# Designing a minibinder for a DUF5329 domain-containing protein

The target, a DUF5329 domain-containing protein from Bacteroidota: MKTKALVIFLSFAFFTKANYAPFIGGPSYMQQAVNEENKINQLIVFIEKSDAKFVRNGTEYSAVDAAKHLRMKREKAGTKIKTAKEFIDNIASKSSMSGEPYQMKFKNGSVINVRDMLYHELKKIEAKQVGSLKGLKATKYPAC

The starting binder, 68 residues long: MLTPRERRLRRDARRFVRRQAARARRLGVSPEELRAIIEELMNGALGDFDDLEKRETRLQLEEVLRRM

Predicted complex (target, then binder):
Amino acid sequence: MKTKALVIFLSFAFFTKANYAPFIGGPSYMQQAVNEENKINQLIVFIEKSDAKFVRNGTEYSAVDAAKHLRMKREKAGTKIKTAKEFIDNIASKSSMSGEPYQMKFKNGSVINVRDMLYHELKKIEAKQVGSLKGLKATKYPAC
Amino acid sequence: MLTPRERRLRRDARRFVRRQAARARRLGVSPEELRAIIEELMNGALGDFDDLEKRETRLQLEEVLRRM
Repeated sequence: MKTKALVIFLSFAFFTKANYAPFIGGPSYMQQAVNEENKINQLIVFIEKSDAKFVRNGTEYSAVDAAKHLRMKREKAGTKIKTAKEFIDNIASKSSMSGEPYQMKFKNGSVINVRDMLYHELKKIEAKQVGSLKGLKATKYPAC
Repeated sequence: MLTPRERRLRRDARRFVRRQAARARRLGVSPEELRAIIEELMNGALGDFDDLEKRETRLQLEEVLRRM
């Protein structure tokens, strides 16, 4: 007995809602895909460079370890994640086991959801991206 | 004797399995199919389970299936 039908049903119902909008947006779908991958890489670097501990299911991780896990999950997700928003919402926001949000914990005791920090950083990246379209370098994509 | 962390892990894994079992029951999914679905959720493209979480989830799955 194959379980692909139920797994596909659960996965596709979730993804079809999330992915539906990009095809309305215009003719440069390939350029948008490159831009989104660059945004995802920048978000992971932002995590890696942060001066915080990362909490998942009550366990603390260094920023470097958190970034390593996010890179592994990004690579594993492949084409199921196409945008930076999908990356934040489906990979970097909460535990699929517990439903608890991932959190950043700073030395001063502040606790902030990783999702909120990444959306804040994404807005900065997108603001720079509008200003930097003239400076887009030739075809080289991030390695990995 | 379980540590507080181990108790939390067991509780979270049990809740996860019970949520999936309830969903499977509503959809008419067999116990064999549920086992495979949980493996895909743990190991699939969007899975974020570590090795301890996978092991505990498998233990809780078998416990739930025994009661069904």

The site includes the target's Arg56 and Asn57, a lysine-rich stretch from Lys73 to Ile81, and a loop from Lys94 to Tyr102. The binder meets it mainly with helix 1, the start of helix 3, and the loop between helices 2 and 3. All structures here are models, and every gain, loss or tie is a computational estimate, not a measurement. Each variant carries one mutation in the binder and is compared with the best design so far.

## Helix 1 and the binder's loop

What does Ala13Gly do in helix 1? It is predicted to be about neutral and is not kept. Both residues only graze the target's Met97, so the lost methyl group probably contributes little, although the binder's Asp12 now also rests against Met97.

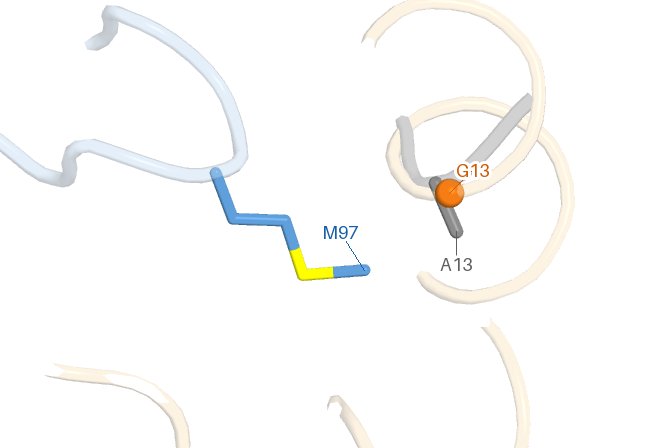
Ala13Gly beside the target's Met97, with the old side chain gray, the new one orange and target residues blue. Throughout, dashed lines are the polar contacts of just the one model drawn; the text follows the consensus of the predictions, so the two can differ.

How does the loop respond to Gly47Pro? Predicted affinity decreases. Glycine only brushes the target's Lys76, whereas proline presses against Lys73, Lys76 and Ala77. However, the binder's Gly44 loses its backbone hydrogen bond to Lys76, and its Asp48 loses both a salt bridge with the target's Arg56 and contact with Lys73. Proline's rigid ring may push these neighbors out of position.

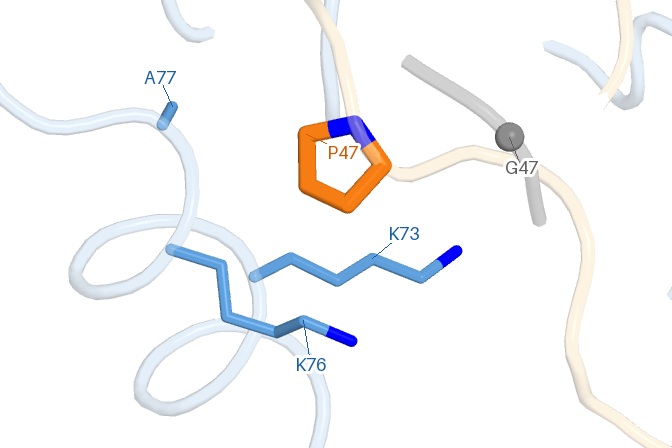
Gly47Pro with the target's Lys73, Lys76 and Ala77.

What follows from Asp12Ala in helix 1? It is predicted to be strongly deleterious, leaving no reliable model of the complex. Aspartate lies against the target's Ser98, near the similarly charged Glu100. Alanine removes that repulsion but may be too short to fill the space.

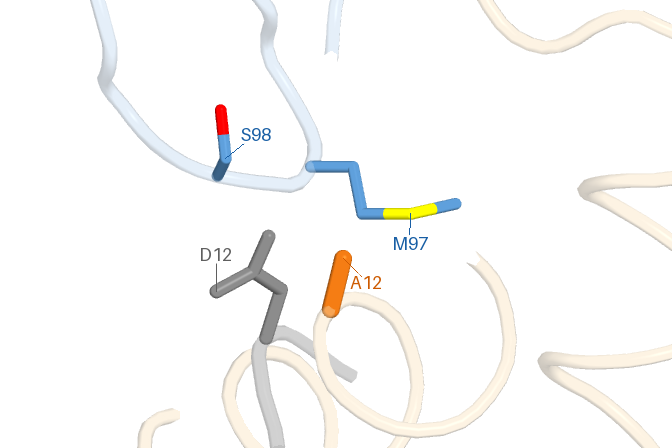
Asp12Ala with the target's Met97 and Ser98.

And Ala45Glu in the loop? This variant comes out behind in the prediction. Alanine nestles against the target's Ala77 and Lys80; glutamate forms a salt bridge with Lys80 but gives up Ala77. The new charge pair apparently cannot make up for a small residue's close fit.

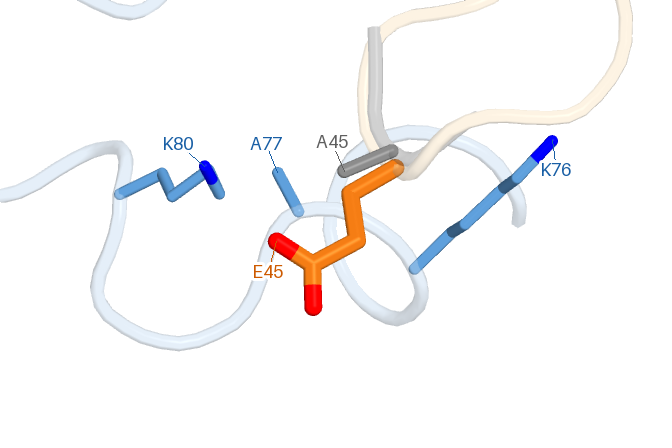
Ala45Glu with the target's Lys76, Ala77 and Lys80.

What about Asp48Asn, further along the loop? Predicted binding drops sharply, and the binder can no longer be placed with confidence. Aspartate pairs with the target's Arg56, hydrogen-bonds to Ser96 and Tyr102, and lies against Lys73 and Ser95. Asparagine is similar in size but uncharged, with a hydrogen-bond donor in place of one oxygen, suggesting that this network needs the carboxylate.

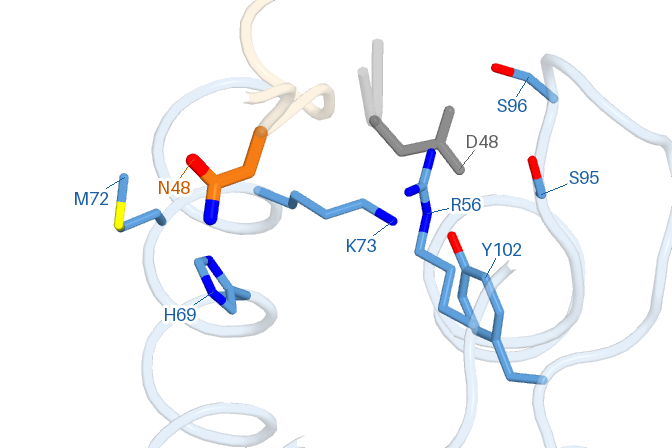
Asp48Asn, laid onto the earlier design's pose, with target residues including Arg56, Lys73, Ser96 and Tyr102.

## Around the target's Met97

How does Asp12Leu fare in helix 1? It is predicted to boost binding and becomes the best design so far. Leucine keeps the contact with the target's Ser98, adds Asn57 and Met97, and brings no negative charge near Glu100. Since alanine also removes the charge yet fares poorly, leucine's larger nonpolar surface probably matters.

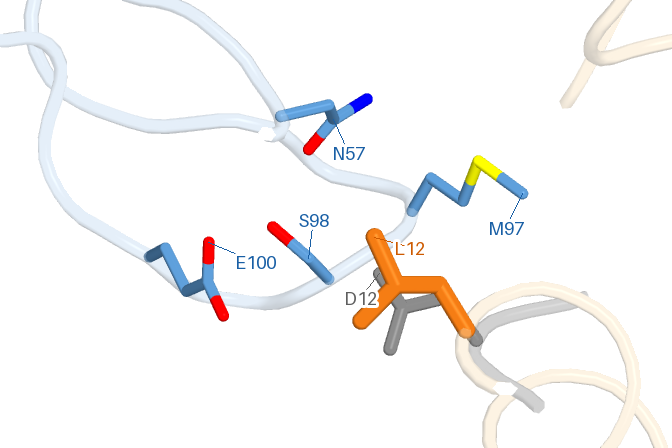
Asp12Leu with the target's Asn57, Met97, Ser98 and Glu100.

With Leu12 carried forward, what does Phe16Gln do one helical turn away? The predicted loss is large, with no dependable binding arrangement. Phenylalanine rests on the target's Met97, and aromatic rings pair well with methionine's sulfur-containing side chain. A polar glutamine is likely a poor substitute.

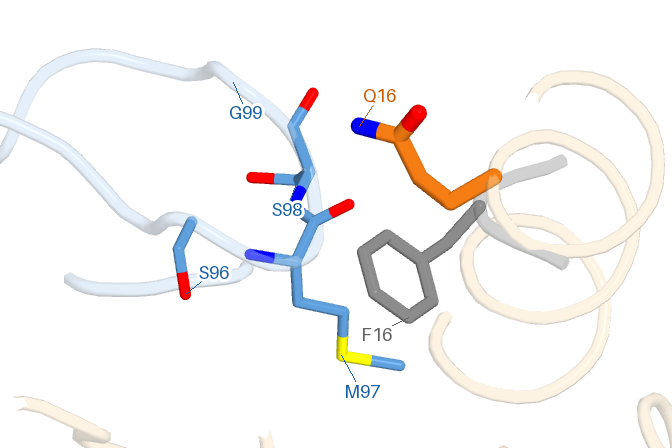
Phe16Gln, laid onto the earlier design's pose, with the target's Ser96, Met97, Ser98 and Gly99.

What happens with Glu53Ile in helix 3? The variant falls far behind in the prediction, and its placement is uncertain. Glutamate forms a salt bridge with the target's Arg56, hydrogen-bonds to Asn57 and lies against Met97. Isoleucine could offer nonpolar contact but neither polar interaction, which plausibly explains the drop.

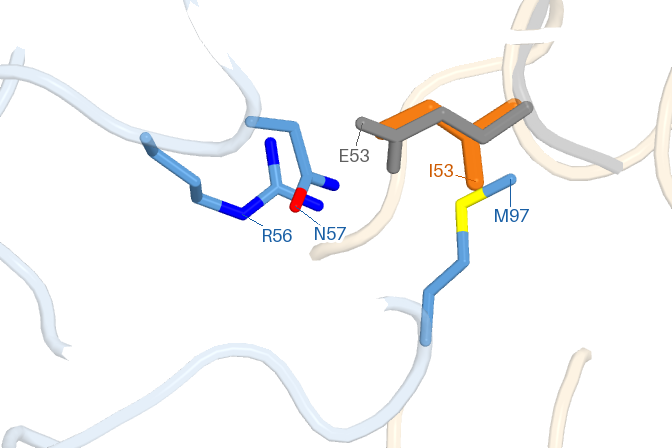
Glu53Ile, laid onto the earlier design's pose, with the target's Arg56, Asn57 and Met97.

## The loop's side chains

How does Ala45His compare? It is predicted to diminish binding. Histidine retains alanine's contact with the target's Lys80 and adds a hydrogen bond to the backbone of Lys76, while the binder's Phe49 gains contact with the target's Ser96. These contacts do not explain the loss, though the glutamate result also points to a preference for something small.

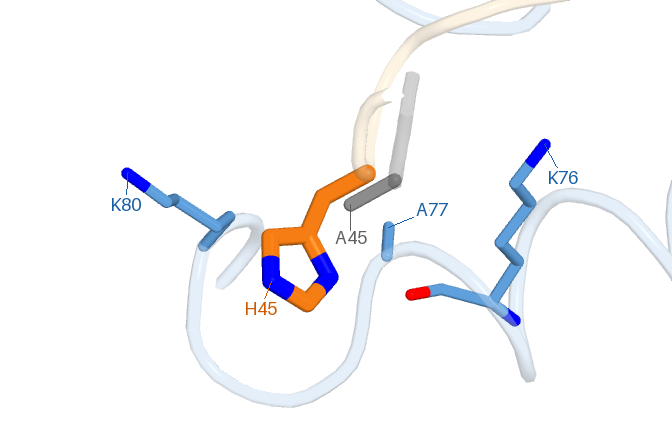
Ala45His with the target's Lys76, Ala77 and Lys80.

What is the effect of Phe49Leu? Predicted affinity decreases steeply, and no trustworthy complex emerges. Like the binder's Phe16, this phenylalanine sits against the target's Met97. Leucine is also hydrophobic, so the ring's size or flat face seems to be what counts.

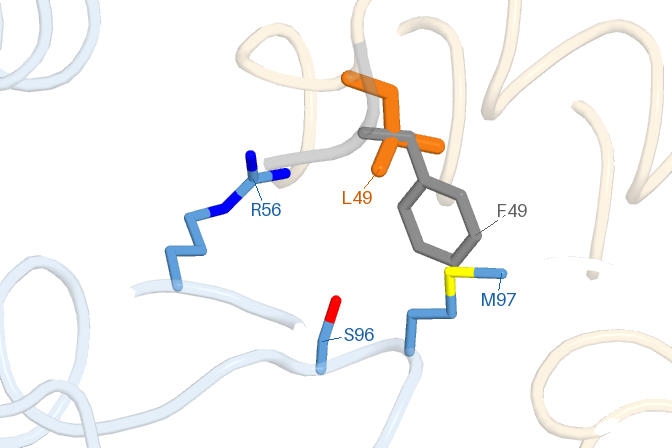
Phe49Leu, laid onto the earlier design's pose, with the target's Arg56, Ser96 and Met97.

What does Asp48Trp bring? It is predicted to be severely deleterious, with the binder's position unresolved. Tryptophan cannot reproduce aspartate's salt bridge with the target's Arg56 or accept hydrogen bonds as a carboxylate does from Ser96 and Tyr102. Its bulk may be a further obstacle.

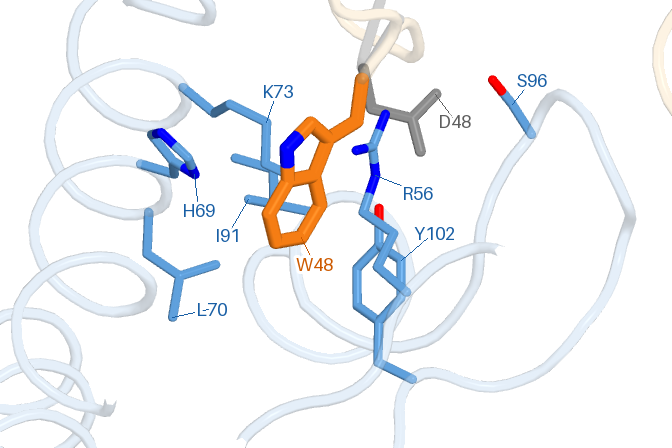
Asp48Trp, laid onto the earlier design's pose, with target residues including Arg56, Lys73, Ser96 and Tyr102.

And Asp48Asn, now in a binder that carries Leu12? Predicted binding again falls a long way, without a credible arrangement for the complex. The added packing in helix 1 apparently cannot replace what the carboxylate offers the target's Arg56, Ser96 and Tyr102.

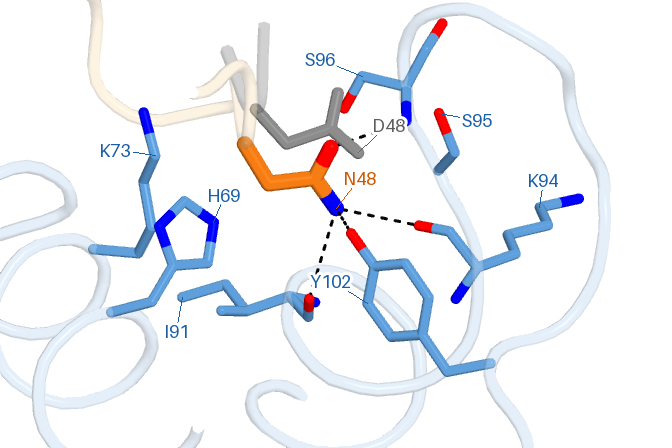
Asp48Asn with target residues including Lys73, Ser95, Ser96 and Tyr102.

## Near the target's Lys76, and back to helix 1

What does Asn43Asp do at the end of helix 2? It is predicted to be beneficial and joins Leu12 in the best design so far. Asparagine hardly reaches the target's Lys76, whereas aspartate forms a salt bridge with it, and the binder's Leu46 gains contact with the target's Lys80. Adding charge with almost no change in size likely suits this lysine-rich edge.

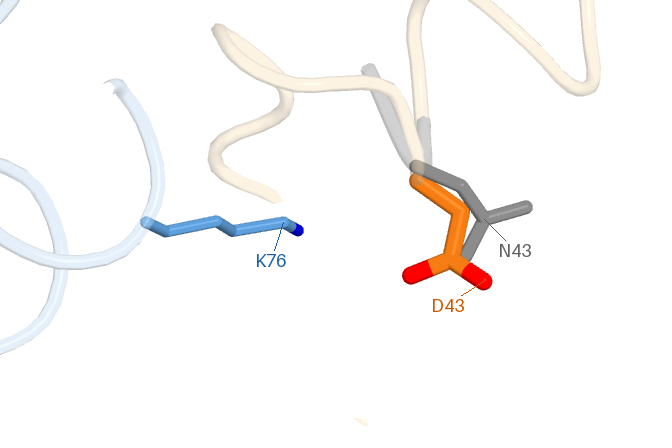
Asn43Asp by the target's Lys76, with the old binder laid onto the new pose.

How does Leu9Ala play out in helix 1? The variant comes out ahead in the prediction, so Ala9 is carried forward too. Leucine by now only skims the target's Met97, as does alanine. Farther away, the binder's Leu46 gains contact with the target's Ala77. A subtle repositioning is possible, but the local contacts offer no explanation.

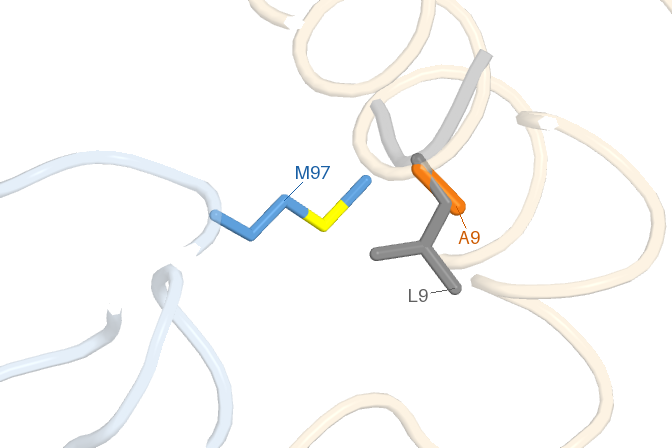
Leu9Ala beside the target's Met97.

What about Gly44Glu at the start of the loop? Predicted affinity decreases, and the mutation is dropped. Glycine's backbone hydrogen-bonds to the target's Lys76, while glutamate merely brushes Lys76 and Lys80. The binder's Ala45 loses contact with Lys80, and its Leu46 with the target's Ala77 and Ile81. New polar links appear, from binder Arg15, Gly47 and Asp48 to target Glu100, Arg56 and Asn57 respectively, but seem not to repay the lost packing.

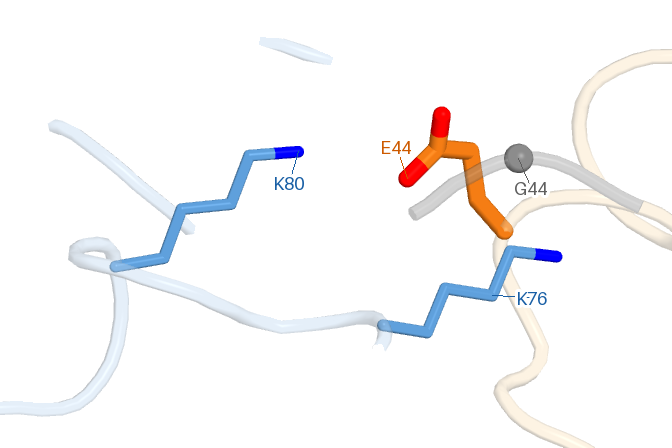
Gly44Glu with the target's Lys76 and Lys80.

What comes of Gly47Asn? It is predicted to diminish binding greatly. In the best design so far, this glycine's backbone hydrogen-bonds to the target's Lys76. Asparagine has only glancing contact with Lys73, Lys76 and Ser96, and the salt bridge from the binder's Asp43 to Lys76 disappears. Taken with proline, this suggests that the loop needs glycine's flexibility or lack of a side chain here.

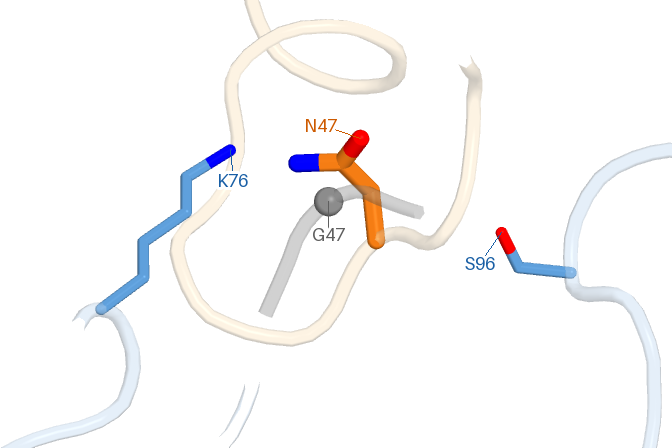
Gly47Asn with the target's Lys76 and Ser96.

## What this target wants from a binder

The best design overall is Leu9Ala + Asp12Leu + Asn43Asp, which comes out far ahead of the start in the prediction and has a confidently modelled interface.

Its sequence: MLTPRERRARRLARRFVRRQAARARRLGVSPEELRAIIEELMDGALGDFDDLEKRETRLQLEEVLRRM

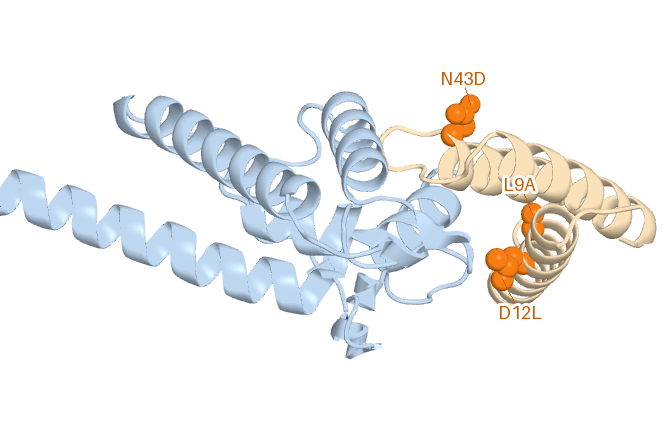
The final complex, with the target pale blue, the binder pale orange and the side chains that differ from the start as orange spheres.

The predictions favor surrounding the target's Met97 with substantial nonpolar side chains: leucine at binder position 12 and phenylalanines at 16 and 49. At the margin of this patch, alanine is preferred to leucine at 9, and alanine and glycine are about equal at 13.

They also favor well-placed carboxylates on the binder. Asp48 hydrogen-bonds to the target's Ser96 and Tyr102, with its backbone bonding to Arg56, although its salt bridge is absent from the final model. Glu53 engages the target's Arg56 and Asn57, and Asp43 pairs with Lys76.

In the binder's loop, the predictions favor Gly44, Ala45 and Gly47, whose small size appears to let the backbone reach the target's Lys76 and keep the binder's Leu46 against the target's Ala77 and Ile81. They argue against enlarging these three residues, even for a new salt bridge or hydrogen bond, against removing the carboxylates at 48 and 53, and against trimming the side chains at 12, 16 and 49.